# Shaping an antibody Fv against a WYL domain protein

The target is a WYL domain-containing protein from Paenibacillus, possibly a single domain of it. Its binding site spans β-strands, loops and a short helix, mixing hydrophobic side chains with lysines and arginines. All structures and binding effects described here are predicted by computation, not measured.

Target sequence: MEKLLGQVIEIIYEDKAGNITQRRIEVLGLKGGLLRAGCLATGSPRMFRVERILAWQPVKGRRAG

Starting Fv: VH: EVQLVQSGAEVKKPGESLRISCKGSGYNFIKANTEWVRQMPGKGLEWMGDILAFFDVITYSPSFQGHVTISADKSISTAYLQWSSLKASDTAMYYCARSAVSDDEYESYWGQGTLVTVSS VL: DIVMTQTPLSLPVTPGEPASISCKSSQSLYDPYIGENALTWYLQKPGQSPQLLIYWASNRASGVPDRFSGSGSGTDFTLKISRVEAEDVGVYYCQNLLQDPITFGQGTKLEIK

This is the structural model for those sequences.
């Protein structure tokens, strides 16, 4: 079960142009088919369409604690 | 075509358990929010909570936290709403709805509703 | 919780006349992540499930006639029907889609006089 809100995860994302990127994001919201992300290290978009997220995982190394 | 098909009407007694279902088709069930909405007889719409199976995230309205259980079976694209002990006040119509963004438009499709009647 | 307040709660209308429904939220519904106001409007016709009319305050859902329009921002929103038809009878709900818990207005019952 989970409390994904507030956690940092990695996602594989396909944008409208078909470019596939890996991103590290803080999850702020999951509603209406959208993932709202907080404080990114880069100027990356802060909203992601869930249907374009190909895969996700918890941030590695953080789970060793 | 997007469809949400809910299980049939139920007539129950207080204290009994119940699980009703909502099967989605024509879309990627796992990546859409499936919401549950209550409508008591003659009353308005009340959001109960939702599930986004891709992340295994379930969110409850505070009014329903601890009173119902929302779950899903990804393998059959089905969401569930469950009571362990029904009350007469649970008598209502229950809708499931799919919400998602598709082609940069917000979409919301609703099931036909499941009437639950709880009476002594 | 965001409280959604609709007025009027009952709206008798003569066919062919305009109708207007107000929805006020207890706090702003502007969502900076999408750049839109996270407010939806639904119609529930007698004996039917709710159907989406307007999303993000002003966008008509697919298949919705252009006599329906939504406007407003922040805390004040309006649904307008330019010319009411018999098929428009039912209960209209606004909905906060900004944050949990998702909340609906009380509903506005539109009836033909």

HC and LC mark the binder's heavy and light chains, each numbered sequentially rather than by an antibody scheme. Every variant is made from the incumbent, the best design so far, and compared with it. Its changes carry forward only if it becomes the new incumbent.

## The basic patch and its neighbours

Problem: HC D50, in CDR-H2, forms a salt bridge with target K31. What does HC D50→W do?

Solution: The variant is predicted to bind worse. The tryptophan rests against target L30, but the salt bridge disappears, as does a hydrogen bond from HC N33 to the backbone of target G33. Contacts gained elsewhere, including a salt bridge between HC D103 and target R49, apparently cannot make up for taking a charged partner from the lysine.

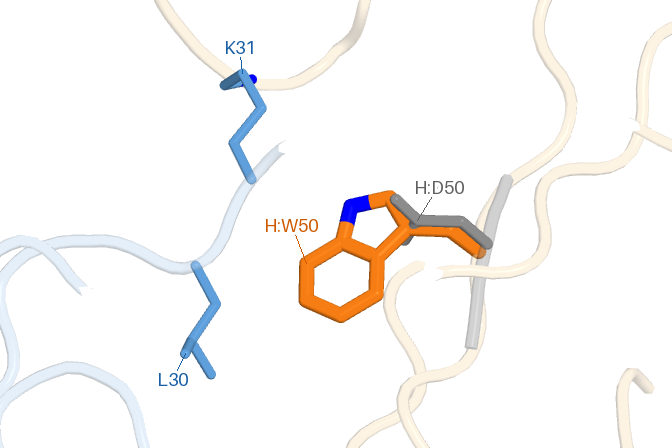
HC D50→W beside target L30 and K31, with the old side chain gray, the new one orange and target residues blue. Each close-up shows one of several predicted models, with close polar atoms joined by dashes; the text goes by what most predictions agree on, which may be fewer bonds.

Problem: LC Y33, in CDR-L1, lies against target L28, R36 and R46. How does LC Y33→L fare?

Solution: Predicted binding is about the same. Leucine keeps target R36 and trades L28 and R46 for P45 and M47, which suggests that this surface accepts more than one shape.

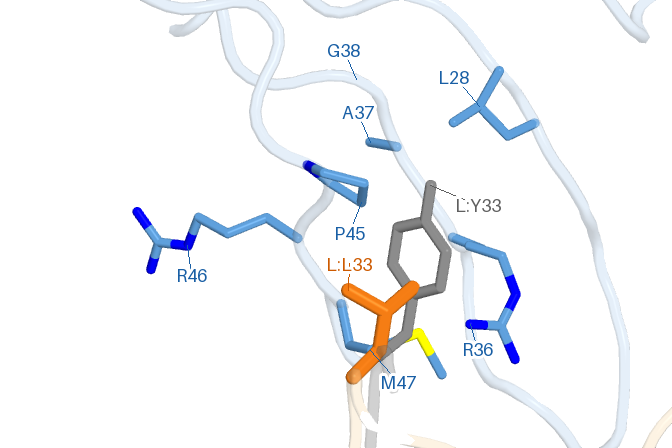
LC Y33→L among target L28, R36, P45, R46 and M47.

Problem: HC S99, in CDR-H3, only grazes target G32 and G33, while LC Y33 meets target L28, R36 and R46. What follows from HC S99→N with LC Y33→W?

Solution: This pair is predicted to bind better and becomes the incumbent. Tryptophan keeps the tyrosine's partners, adds target P45 and M47, and hydrogen-bonds to the backbone of target A37 and R46. HC N99 only brushes target G32, against which HC A100 now settles. The larger ring's coverage is a plausible cause, but the two changes cannot be credited separately.

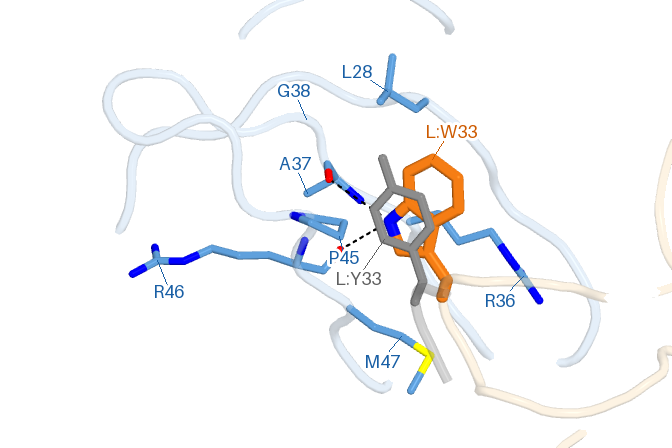
LC Y33→W with target L28, R36, A37, P45, R46 and M47.

## Strand contacts and the glycine loop

Problem: HC F54 contacts target I53 and W56, and its backbone hydrogen-bonds to W56. LC D31 forms a salt bridge with target R36. What happens with HC F54→M and LC D31→Q?

Solution: The variant is predicted to bind far worse. It has no reliable modelled placement, so new contacts cannot be read. Losing the aromatic ring, the charge pair or both could be responsible.

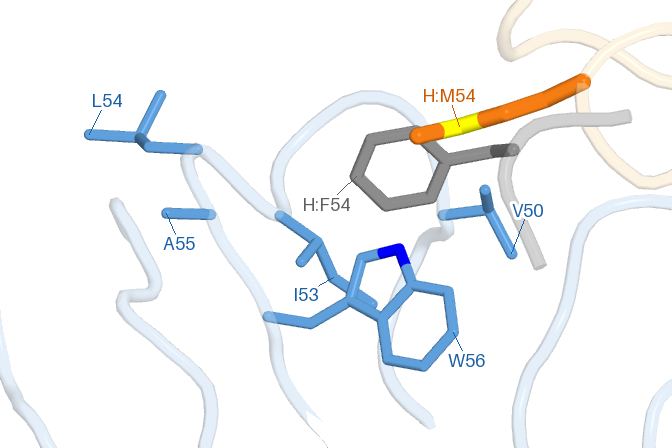
HC F54→M near target V50, I53 and W56.

Problem: HC A100 sits against target G32, and HC S102 lightly touches target R49 and E51. What is the effect of HC A100→G with HC S102→I?

Solution: There is little difference in predicted binding. Glycine skims target G32 and G33, while isoleucine stays at the fringe of target R49 and E51, where its added bulk seems to find little to cover.

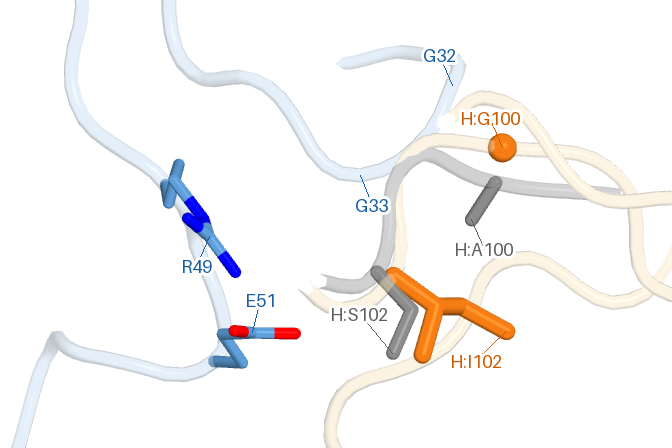
HC A100→G and HC S102→I with target G32, G33, R49 and E51.

## CDR-H2 and the target's N-terminus

Problem: HC I58 scarcely reaches target M1 and E2. How does HC I58→W compare?

Solution: It is predicted to bind about as well as the incumbent. Tryptophan does lean on target E2, but contact with a charged residue at the chain's end probably offers little hydrophobic burial.

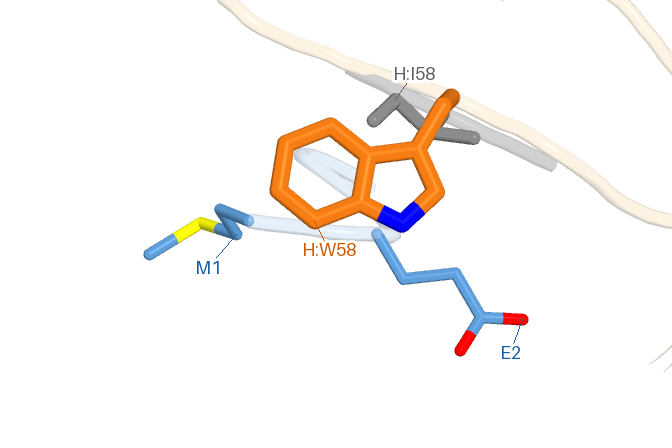
HC I58→W beside target M1 and E2.

Problem: HC F55 nestles among target L4, L30, L35 and W56. What comes of HC F55→L?

Solution: With leucine here, the design is predicted to bind worse. Target L35 drops out of contact while the other partners remain. HC L52 picks up target V50 and HC V57 picks up target L30, yet the smaller side chain probably fills this hydrophobic cluster less completely than the ring.

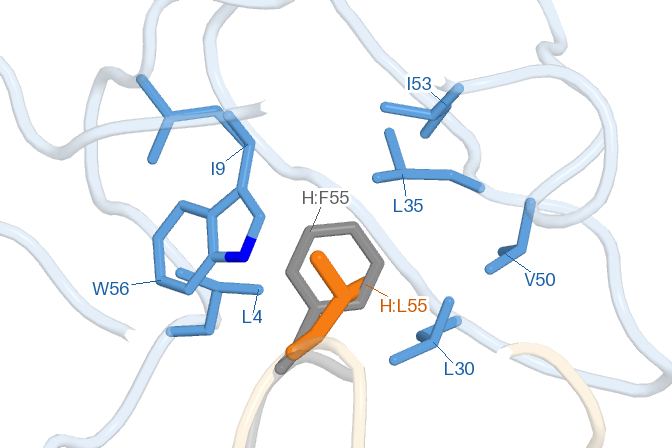
HC F55→L among target L4, L30, L35 and W56.

## CDR-L1 and the surface around the helix

Problem: LC W33 covers target L28, R36, P45, R46 and M47 and bonds to the backbone of target A37 and R46. LC I34 also meets target M47. What do LC W33→L and LC I34→L do together?

Solution: Predicted binding hardly moves. LC L33 retains target R36, P45 and M47 without the hydrogen bonds, and LC L34 only grazes target L34 and M47. The thinner contacts do not explain the tie, which cautions against crediting tryptophan alone for the earlier gain.

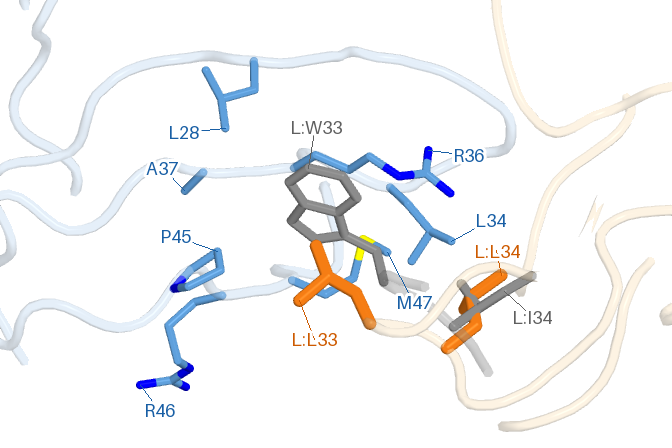
LC W33→L and LC I34→L with target L28, L34, R36, P45, R46 and M47.

Problem: HC D104 forms a salt bridge with target R49. What does HC D104→H do?

Solution: The variant is predicted to bind about the same. Histidine makes no lasting target contact, but HC D103 also loses its close approach to the like-charged target E51. Relief of that repulsion may offset the lost bridge, or the bridge may contribute little.

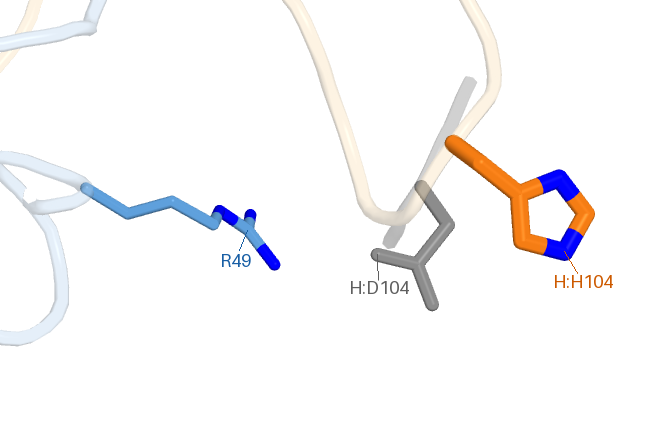
HC D104→H near target R49.

Problem: HC K31, in CDR-H1, lies along target V50 and E51 and hydrogen-bonds to the backbone of target I53. How does HC K31→W fare?

Solution: This design is predicted to bind far worse. No dependable bound arrangement emerges. A rigid indole probably cannot follow the path by which slender, flexible lysine reaches the backbone.

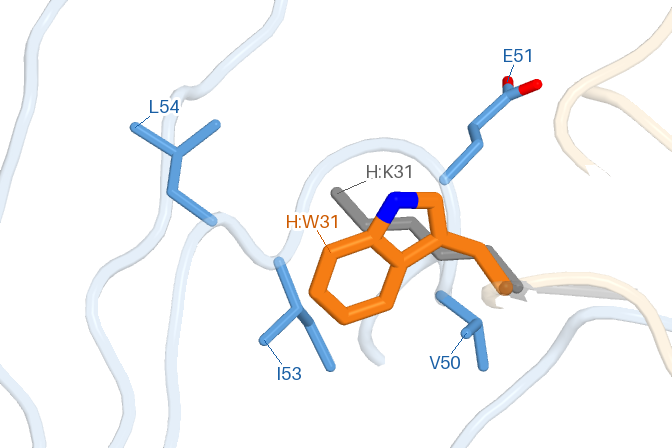
HC K31→W, laid onto the incumbent's pose, with target V50, E51, I53 and L54.

## CDR-H3

Problem: HC D103 sits close to target E51, and both are negatively charged. What follows from HC D103→K?

Solution: Reversing the charge leaves predicted binding essentially level. Lysine only brushes target R49 and E51 and forms no salt bridge. With both signs of charge nearby, neither an acid nor a base may have a clear advantage.

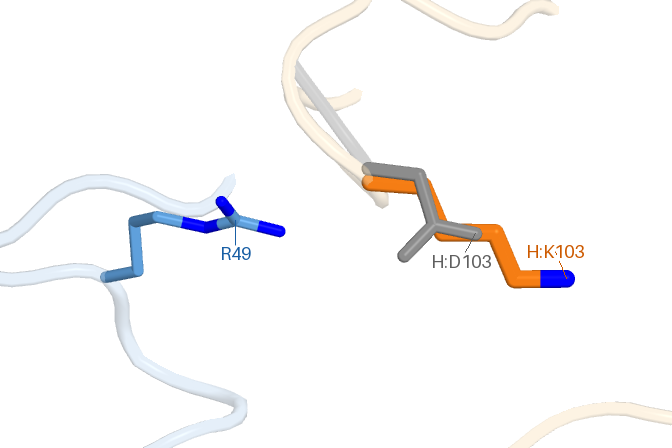
HC D103→K beside target R49.

Problem: HC A100 rests on target G32. HC V101 touches target L34 and shares a backbone-to-backbone hydrogen bond with target G32. What about HC A100→G with HC V101→I?

Solution: The variant is predicted to bind better, and both changes enter the incumbent. Isoleucine preserves the backbone bond and lies against target R49, while glycine just touches target G32. HC S102 and the backbone of HC D103 gain hydrogen bonds to target E51, suggesting that the loop settles more favorably. The same glycine brought no gain alongside HC S102→I, so HC I101 may matter, alone or in combination with it.

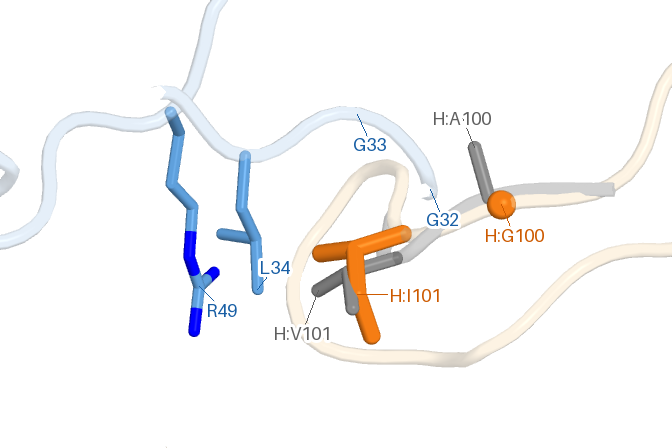
HC V101→I and HC A100→G with target G32, G33, L34 and R49.

## CDR-H1 and CDR-L3

Problem: HC N33 lightly touches target G32 and G33, and LC Q99 has no persistent target contact. What do HC N33→R and LC Q99→Y do?

Solution: Together they give a design predicted to bind far worse. Arginine hydrogen-bonds to the backbone of target L30, and tyrosine grazes target K31. These contacts do not account for the drop. A bulky positive group near target K31 may be unwelcome, though neither change is tested alone.

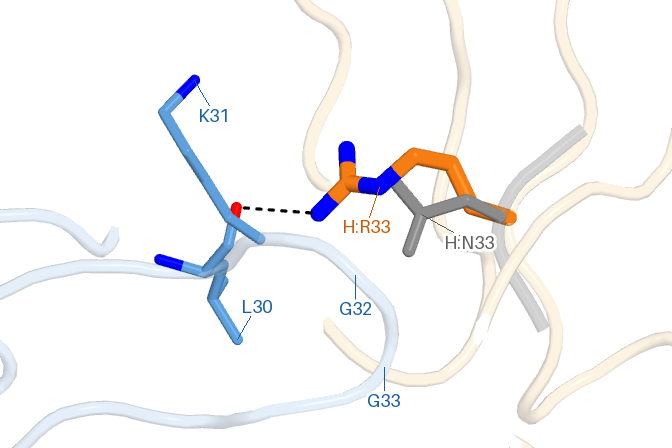
HC N33→R with target L30, K31, G32 and G33.

Problem: LC L97, in CDR-L3, makes no consistent contact with the target. What is the effect of LC L97→P?

Solution: The proline variant is predicted to bind better and takes over as incumbent. Proline itself hardly reaches target K31, but LC L98 and LC I102 now press against that lysine. Because proline restricts the backbone, it may help by shaping the loop that presents those neighbours.

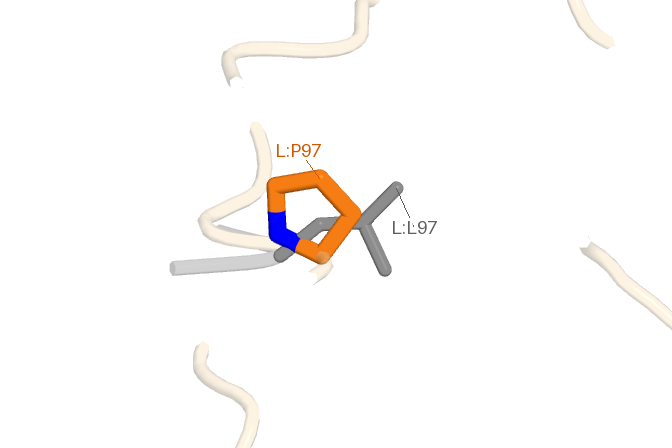
LC L97→P, with no target residue close enough to be drawn.

Problem: HC K31 still contacts target V50 and E51 and bonds to the backbone of target I53. How does HC K31→V compare?

Solution: It is predicted to bind worse. Valine keeps target V50 and E51, but its side chain cannot donate the hydrogen bond. Taken with the tryptophan result, this suggests that the position needs a slim side chain with reach and a polar tip.

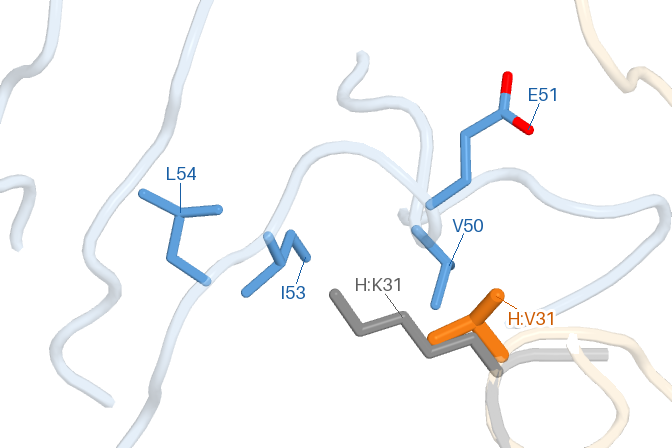
HC K31→V beside target V50, E51, I53 and L54.

## CDR-H2 on the hydrophobic face

Problem: HC L52 leans on target L30. What does HC L52→V do?

Solution: Binding is predicted to stay about the same. Valine still reaches target L30. HC F55 gains target V50, LC D100 replaces HC D50 in packing against target K31, and LC W33 loses its bond to the backbone of target R46. These small shifts may balance.

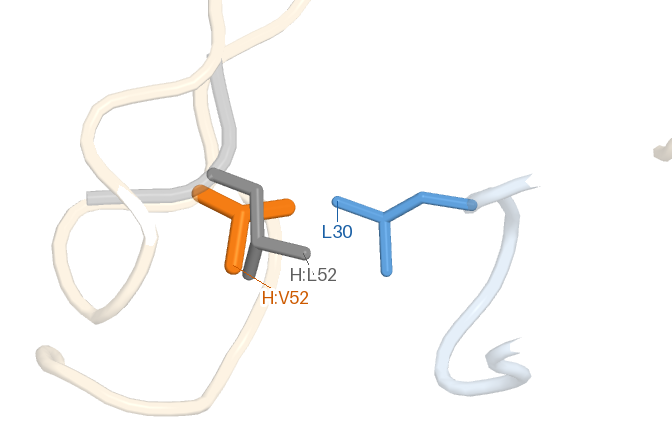
HC L52→V against target L30.

Problem: The incumbent retains HC L52 on target L30, while LC N37 has no stable target partner. What happens when HC L52→V is paired with LC N37→D?

Solution: The pair is predicted to bind much like the incumbent. Valine keeps target L30, with similar small shifts elsewhere, and LC W33 and LC I34 gain target A37 and M47 respectively. The aspartate finds no partner, so its charge probably adds little even at this basic site.

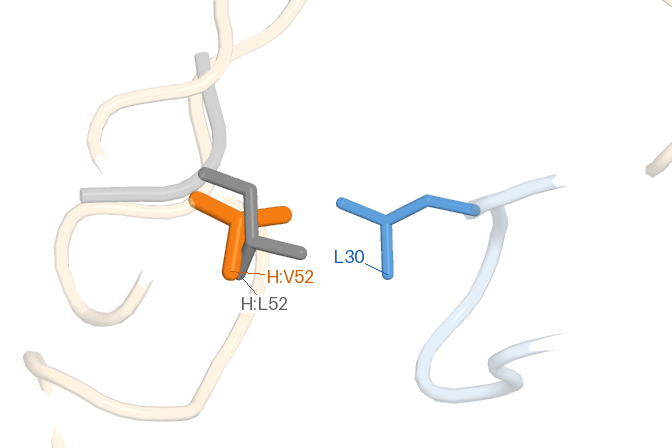
HC L52→V in the paired variant, with target L30.

Problem: HC F54 lies on target I53 and W56, with its backbone bonded to W56, and HC V57 touches target L4. How do HC F54→K and HC V57→E fare?

Solution: This variant is predicted to bind far worse. Lysine retains the phenylalanine's contacts, while glutamate touches target L30, forms a salt bridge with target K3 and bonds to the backbone of target L4. HC K31 loses target V50. The contacts alone do not explain so large a fall. A likely cost is stripping water from charges placed on a hydrophobic face, although the two changes cannot be separated.

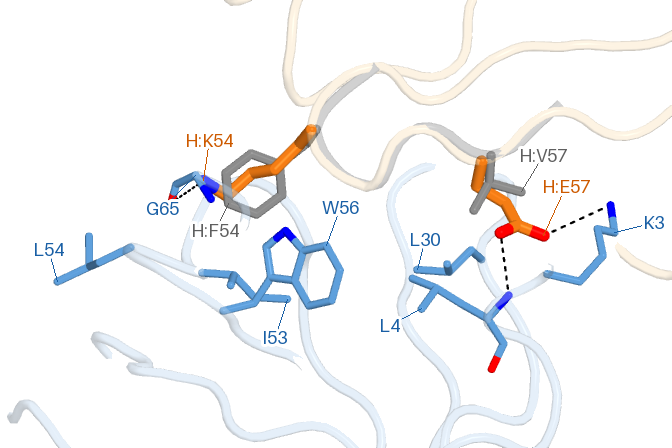
HC F54→K and HC V57→E with target K3, L4, L30, I53 and W56.

## The whole interface

The best design carries HC S99→N, HC A100→G, HC V101→I, LC Y33→W and LC L97→P. It is predicted to bind far better than the starting Fv, with moderate confidence in the modelled interface.

Final Fv: VH: EVQLVQSGAEVKKPGESLRISCKGSGYNFIKANTEWVRQMPGKGLEWMGDILAFFDVITYSPSFQGHVTISADKSISTAYLQWSSLKASDTAMYYCARNGISDDEYESYWGQGTLVTVSS VL: DIVMTQTPLSLPVTPGEPASISCKSSQSLYDPWIGENALTWYLQKPGQSPQLLIYWASNRASGVPDRFSGSGSGTDFTLKISRVEAEDVGVYYCQNPLQDPITFGQGTKLEIK

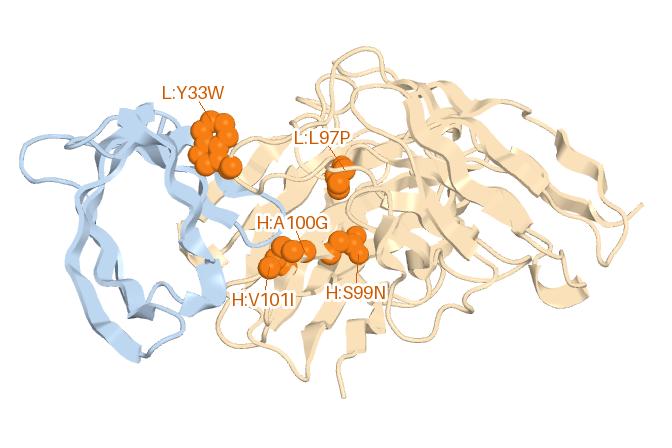
The final complex, with the target pale blue, the binder pale orange and side chains that differ from the start as orange spheres.

On the hydrophobic face formed by target L4, L30, L35, I53 and W56, the predictions favor aromatic side chains. The case is direct for HC F55 and less certain for HC F54, which is only ever changed alongside another residue. Beside them, they favor lysine at HC 31, reaching the backbone of target I53.

Around target K31, the favored arrangement combines salt bridges from HC D50 and LC D100 with nonpolar contact from LC L98 and LC I102, apparently supported by LC P97. In CDR-H3, the favored HC G100 and HC I101 pair comes with hydrogen bonds from the loop to target G32 and E51. In CDR-L1, LC D31 pairs with target R36, and a hydrophobic residue at LC 33 covers the adjacent surface, with leucine tolerated as well as tryptophan.

The predictions argue against shrinking HC F55, exchanging HC D50 or HC K31 for hydrophobic residues, placing charges at HC 54 and 57 together, or combining HC R33 with LC Y99. Extra bulk or altered charge at the margins, as at HC 58, HC 103, HC 104 and LC 37, makes little predicted difference.